The target was a DUF1330 domain-containing protein from Alphaproteobacteria, with this sequence: MAAYLIVQSTISDEAQNQKYRDAVVPLIARFGGKFIVRGAAVEALEGRHDGRRMVIFEFPSMDAIHAFWKSPEYVPVKKTREGAATLDVWAVAGVQ

Its site covered the face of one helix, part of a second, and the strand and loop residues beside them. The binder was an antibody Fv, which began as: VH: QVQLVQSGAEVKKPGSSVKVSCKASGYTFNKHAMHWVRQAPGQGLEWMGIIRPIKGEPYYNQRFKGRVTITADESTSTAYMELSSLRSEDTAVYYCARENYLSLSFDYWGQGTLVTVSS VL: DIVMTQTPLSLSVTPGQPASISCRSSQSLDLGDGYTFLHWYLQKPGQSPQLLIYKVSNRASGVPDRFSGSGSGTDFTLKISRVEAEDVGVYYCMQSLRFTGTFGQGTKLEIK

The first helix contributed residues from Asp22 to Phe31, the strand Lys34, Phe35 and Arg38, and the second helix Pro72 and Glu73. Numbering is sequential along each chain; binder residues carry VH or VL, and all others belong to the target. Every structure and outcome here was computed, and none was checked by experiment.

## Round 1: VH 52 and 99

VH R52Q with VH E99D gave a large predicted loss, so the starting Fv remained the working design. VH Arg52 in CDR-H2 had lain against Phe31 and formed a salt bridge with Glu73, while VH Glu99 in CDR-H3 had paired with Arg30. The variant could not be placed reliably. Glutamine lacks the charge and aspartate has less reach, so both bridges may have suffered.

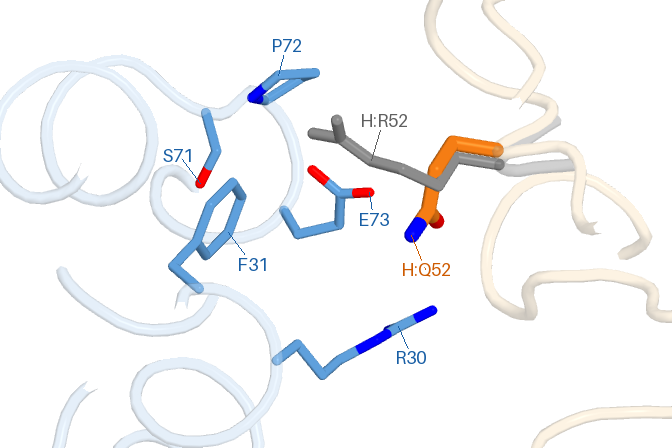
VH R52Q overlaid on the earlier pose near Phe31 and Glu73, with the old side chain gray, the new one orange and target residues blue. The close-ups each come from a single predicted structure, whose polar contacts are dashed; the discussion ignores those that don't recur across predictions.

## Round 2: VL 35 and 37

VL Y35M with VL F37M ranked about level with the working design and was not kept. In CDR-L1, VL Tyr35 had touched Val25 and Phe35, and VL Phe37 had touched Pro26 and Ala29. The binder shifted, bringing VL Met35 against Asp22, Val25 and Pro26, and VL Met37 against Pro26. Flexible nonpolar side chains apparently could stand in for the rings, though without advantage.

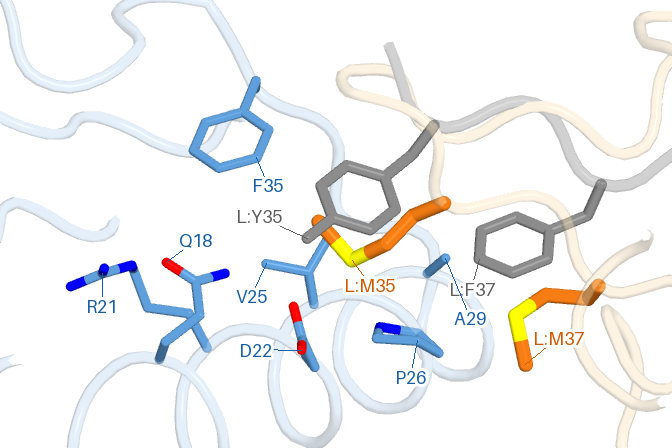
VL Y35M and VL F37M near Asp22, Val25, Pro26, Ala29 and Phe35.

## Round 3: VH 103 and VL 31

VH S103R with VL L31V was predicted to strengthen binding, and both entered the working design. VH 103 made no stable contact as either residue. VL Val31 preserved leucine's packing against Ala29 and Lys34 and its backbone hydrogen bond with Phe35. Elsewhere, VH Ile54 reached Pro76, VH Leu102 reached Asp22, and VL Ser96 gained a backbone hydrogen bond to Arg30, while VL Arg98 left Gly32. Valine favors an extended backbone and may have suited the strand pairing, but neither change was tested alone.

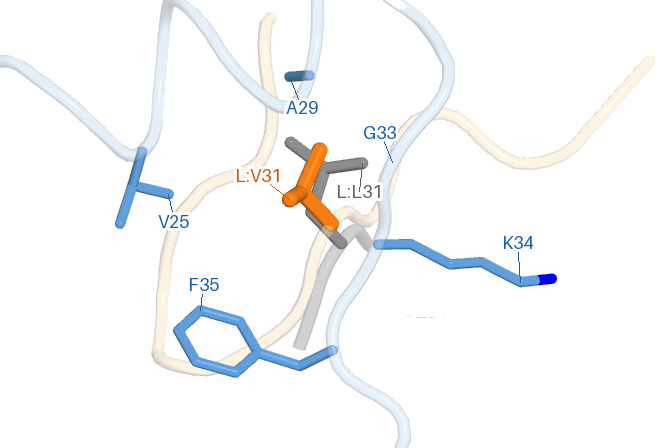
VL L31V near Ala29, Lys34 and Phe35.

## Round 4: VH 54 and VL 96

With VH I54L and VL S96Q, the design ranked far lower and was discarded. VH Ile54 had rested on Pro72 and Pro76, and VL Ser96 in CDR-L3 had bonded to Arg30 through its backbone. No dependable pose emerged. Altered branching against the prolines, or a longer polar side chain near Arg30, could have been responsible.

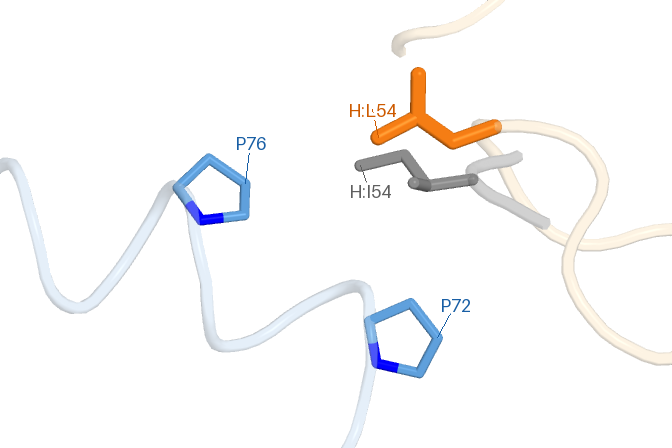
VH I54L overlaid on the earlier pose near Pro72 and Pro76.

## Round 5: VH 101 and VL 31

VH Y101V with VL V31F was predicted to weaken binding greatly, and neither was kept. VH Tyr101 had only grazed Pro26, whereas VL Val31 had sat against Ala29 and Lys34 and bonded to Phe35. The variant's placement was uncertain, but a ring may have been too bulky where the two backbones met.

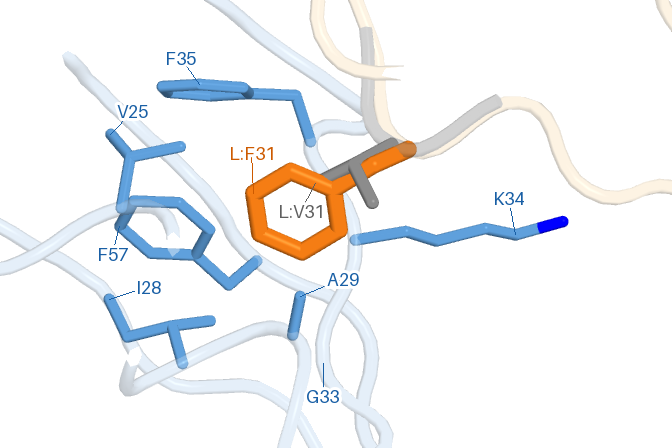
VL V31F near Ile28, Ala29, Lys34 and Phe35.

## Round 6: VH 58 and VL 96

VH P58T and VL S96I brought a predicted gain and were carried forward. VH 58 in CDR-H2 had no lasting contact before or after, and VL Ile96 retained the backbone hydrogen bond to Arg30. The differences lay elsewhere: VL Asp33 formed a salt bridge with Arg38, VL Tyr35 hydrogen-bonded to Asp22, and VL Arg98 returned to Gly32 while losing a backbone hydrogen bond to Arg30. The VH contacts with Pro76 and Asp22 from round 3 also disappeared. The benefit was probably indirect, arising from how the loops settled.

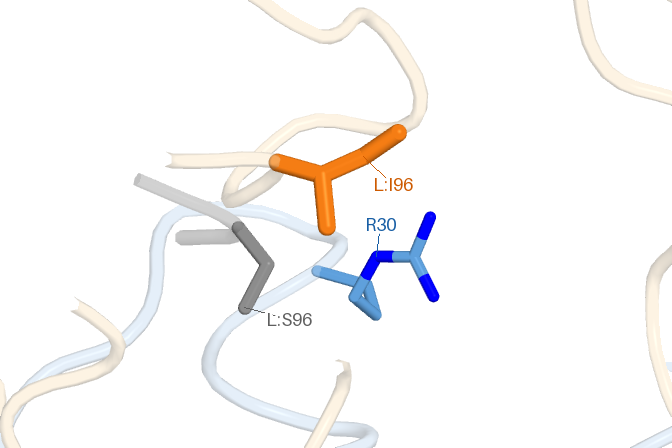
VL S96I beside Arg30.

## Round 7: VL 31 and 32

The variant carrying VL V31Y and VL G32M was predicted to bind far more weakly and was set aside. VL Tyr31 touched Gly32, giving up valine's packing and its bond with Phe35. VL Met32 spread across Val25, Ile28, Ala29, Lys34 and Phe35, where glycine had merely brushed Phe35. VL Asp33 also lost its packing against the strand. The added nonpolar contact apparently could not repay the disturbance to CDR-L1.

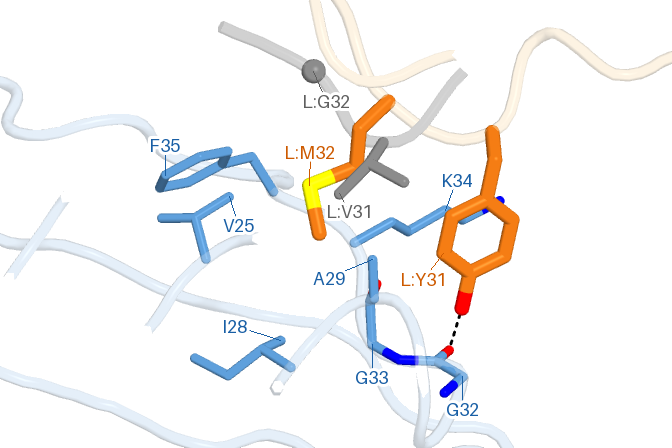
VL V31Y and VL G32M near Val25, Ala29, Gly32 and Phe35.

## Round 8: VH 55 and VL 99

A large predicted loss followed VH K55Y with VL F99E, leaving the working design unchanged. VH Lys55 had leaned on Pro72, and VL Phe99 on Arg30 and Phe31. The new contacts could not be assigned with confidence. Although glutamate can pair with arginine, it cannot replace a ring's broad packing surface, which may have mattered more.

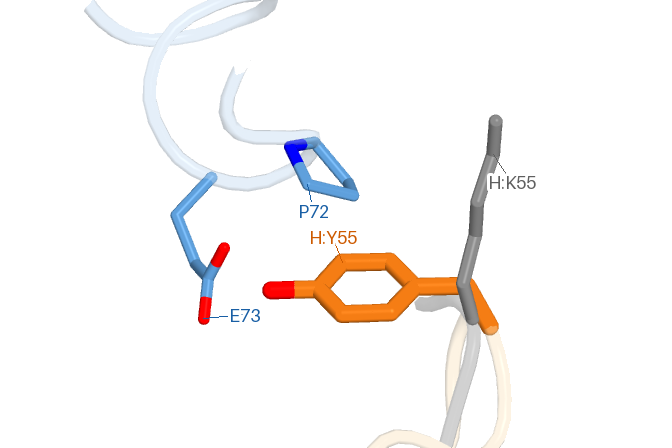
VH K55Y overlaid on the earlier pose near Pro72 and Glu73.

## Round 9: VH 105 and VL 34

VH S105T with VL G34D was predicted to boost binding, and the pair joined the working design. Neither position had made a consistent contact, and VH Thr105 still made none. VL Asp34, however, formed a salt bridge with Arg38. Meanwhile VL Asp33 stopped packing against Phe35 and Arg38, and VL Tyr35 lost its bond to Asp22. The new charge pair offered a plausible explanation, though its effect was not separated from the threonine's.

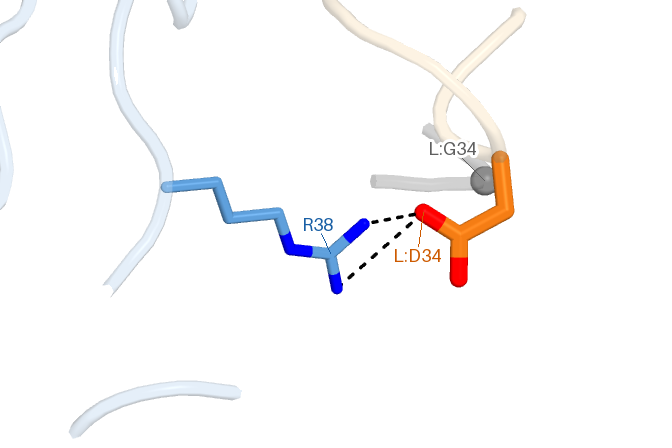
VL G34D beside Arg38.

## Round 10: VH 52 and VL 31

VH R52Y with VL V31E ranked far lower and was dropped. No trustworthy complex was obtained. Tyrosine could not reproduce the salt bridge from VH Arg52 to Glu73, and glutamate put a charge where VL Val31 had packed against Ala29 and Lys34. Either might have accounted for the result.

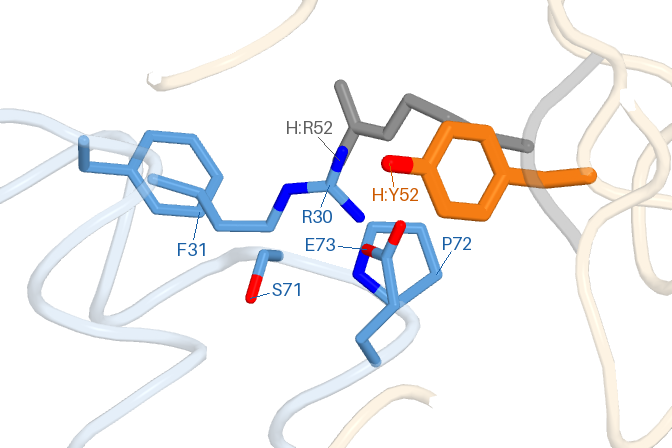
VH R52Y overlaid on the earlier pose near Arg30, Phe31 and Glu73.

## Round 11: VH 55 and VL 31

Together, VH K55V and VL V31Y were predicted to diminish binding sharply and were not adopted. VH Val55 still touched Pro72, as lysine had. VL Tyr31 lay against Ala29, Gly33 and Lys34 but lacked valine's backbone bond with Phe35. VL Tyr35 also left Phe35, though it regained its bond to Asp22. As in round 7, the ring seemed to hold the loop away from the strand.

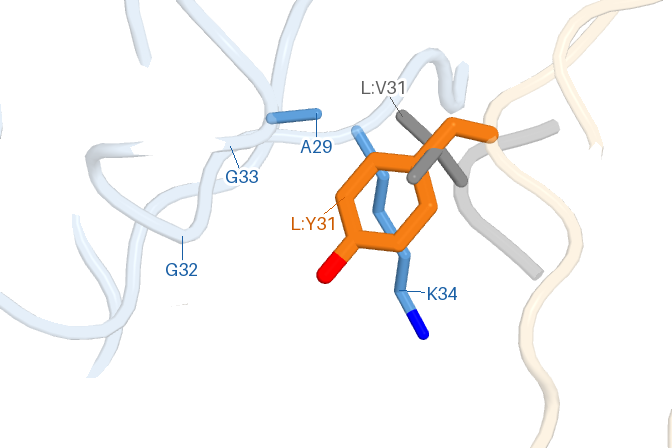
VL V31Y near Ala29, Gly33 and Lys34.

## Round 12: VH 102 and VL 33

VH L102G with VL D33Y produced a predicted loss, and the working design stood. VH Leu102 had covered Ala23, whereas glycine only skimmed Asp22 and Pro26. VL Tyr33 packed against Arg38, which aspartate had scarcely reached, and VH Tyr101 gained contacts with Ala23, Leu27 and Val77. These additions may not have offset a missing leucine, a more flexible CDR-H3 or the removal of an acid near Arg38.

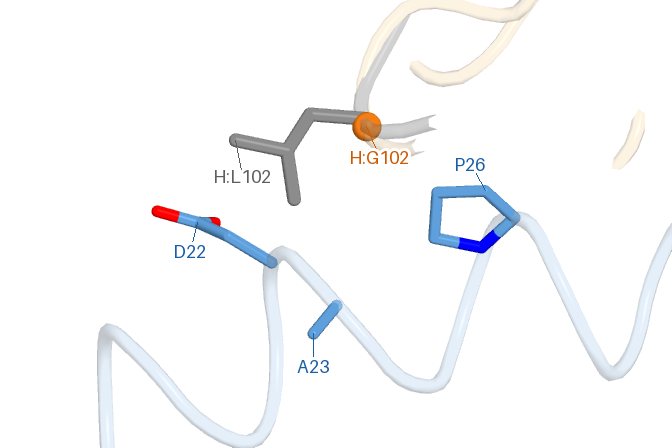
VH L102G near Asp22, Ala23 and Pro26.

## Round 13: VH 101 and 103

With VH Y101G and VH R103D, the Fv was predicted to bind more weakly, so neither change stayed. VH 101 remained in marginal contact with Pro26, and VH 103 still had no regular partner. The contacts did not explain the result.

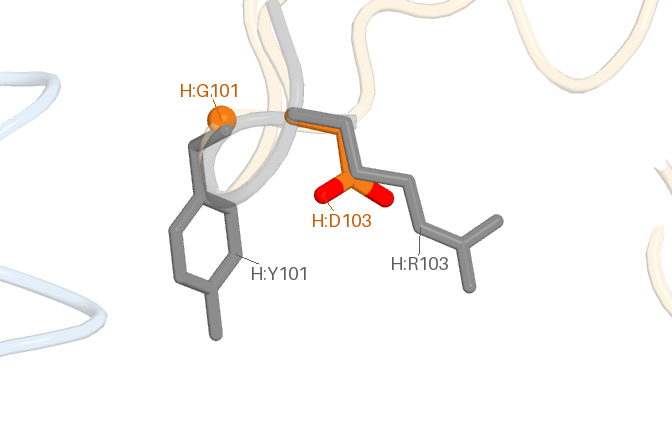
VH Y101G and VH R103D, with no target residue near enough to draw.

## Round 14: VL 37 and 99

VL F37Y with VL F99L ranked much lower and was rejected. VL Tyr37 kept the contact with Pro26 and added Ala29. VL Leu99 packed against Arg30 and Phe31, as phenylalanine had, and both it and VL Arg98 gained backbone hydrogen bonds with Arg30. Nothing in these contacts accounted for the drop, a reminder that extra contacts need not improve a prediction.

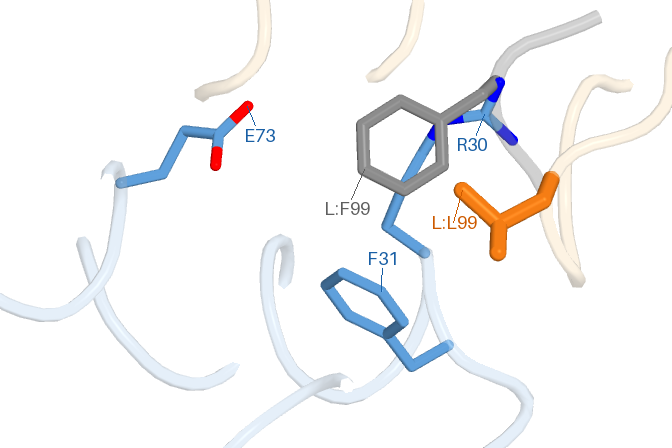
VL F99L near Arg30, Phe31 and Glu73.

## Round 15: VH 55 and VL 96

VH K55M and VL I96E led to a large predicted loss and were left out. VH Lys55 had contacted Pro72, and the backbone of VL Ile96 had bonded to Arg30; the variant had no reliable placement. A backbone bond needs no acidic side chain, so glutamate may have brought the cost of burying a charge without a useful pairing.

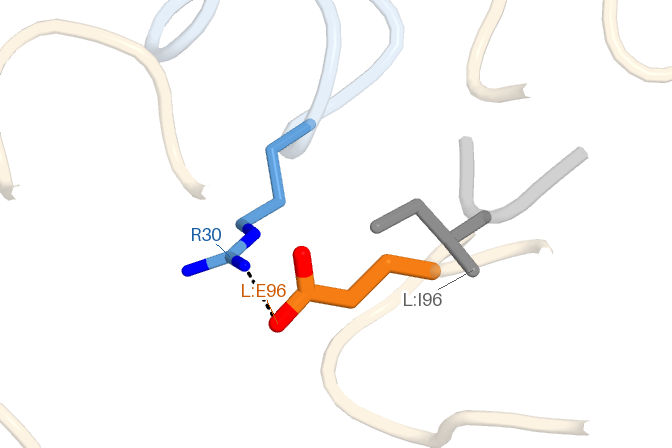
VL I96E beside Arg30.

## Round 16: VH 99 and VL 96

Combining VH E99Q with VL I96E was predicted to weaken binding severely, and the working design was retained. The pair removed the acid that had bridged to Arg30 and placed one at a VL position whose backbone had bonded to that arginine. The resulting pose was too uncertain to read, but the relocated charge apparently did not substitute for VH Glu99.

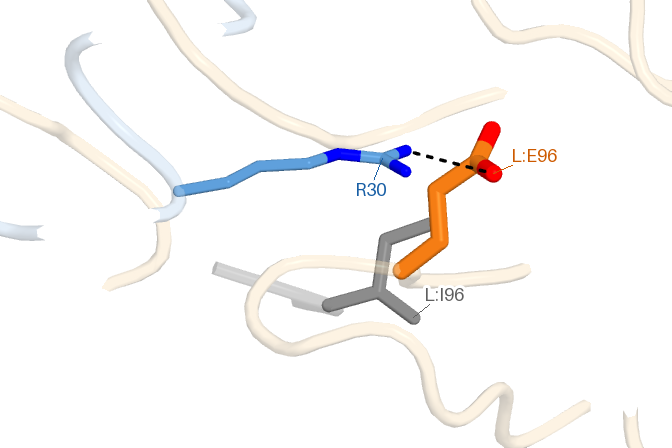
VL I96E shown with Arg30.

## Round 17: VH 52 and VL 31

VH R52M with VL V31F ranked far below the working design and was not kept. VH Met52 touched Arg30 and Glu73 without arginine's salt bridge, and VL Phe31 touched Ala29, Gly33 and Lys34 without valine's bond to Phe35. Arg30 also lost its contacts with VH Leu104 and VL Ile96. Packing alone seemed a poor replacement for specific polar pairings.

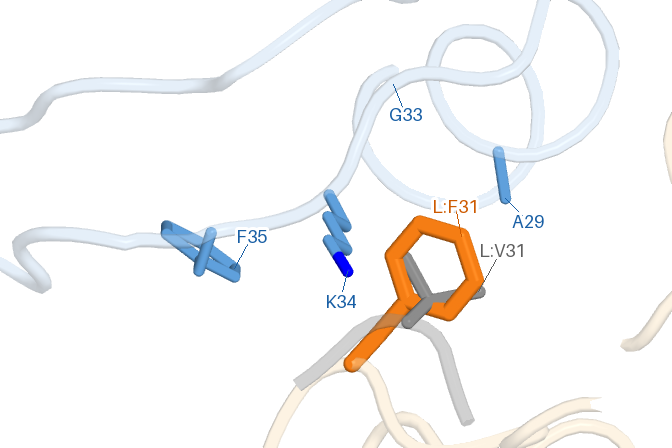
VL V31F near Ala29, Gly33, Lys34 and Phe35.

## The resulting design

The best design came from round 9 and ranked far higher than the start, with a confidently predicted interface. It carried P58T, S103R and S105T in VH, and L31V, G34D and S96I in VL: VH: QVQLVQSGAEVKKPGSSVKVSCKASGYTFNKHAMHWVRQAPGQGLEWMGIIRPIKGETYYNQRFKGRVTITADESTSTAYMELSSLRSEDTAVYYCARENYLRLTFDYWGQGTLVTVSS VL: DIVMTQTPLSLSVTPGQPASISCRSSQSLDVGDDYTFLHWYLQKPGQSPQLLIYKVSNRASGVPDRFSGSGSGTDFTLKISRVEAEDVGVYYCMQILRFTGTFGQGTKLEIK

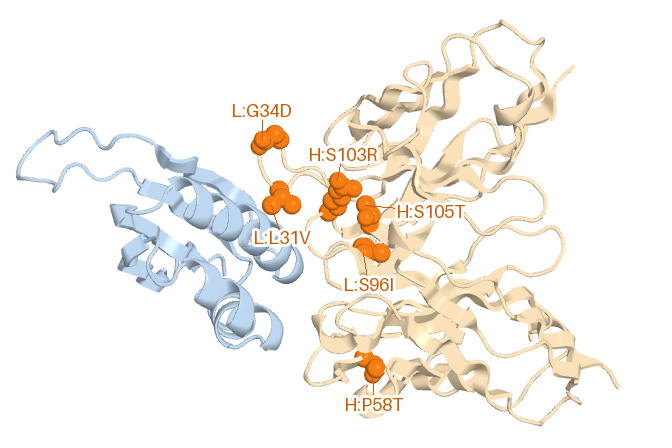
The whole final complex, with the target pale blue, the binder pale orange and side chains that differ from the start as orange spheres.

## What this target wanted

The predictions favored complementary charges: VH Arg52 opposite Glu73, VH Glu99 opposite Arg30, and VL Asp34 opposite Arg38. They also favored nonpolar and aromatic cover along the first helix, supplied by VH Leu102, VH Leu104, VL Tyr35, VL Phe37, VL Leu97 and VL Phe99, although methionines were tolerated at VL 35 and 37. VH Ile54 and VH Lys55 covered Pro72. Backbone hydrogen bonds completed the interface, with compact VL Val31 paired to Phe35 and VL Ile96 bonded to Arg30.

The predictions disfavored designs with a ring or an acid at VL 31, glutamine or glutamate at VL 96, glycine at VH 101 or 102, or replacements for VH Arg52, VH Lys55, VH Glu99 or VL Phe99. Because every change came with a partner, these were patterns across pairs, with no single effect isolated. Overall, the favored binder kept its salt bridges, covered the helix, and left CDR-L1 room to pair with the target's strand.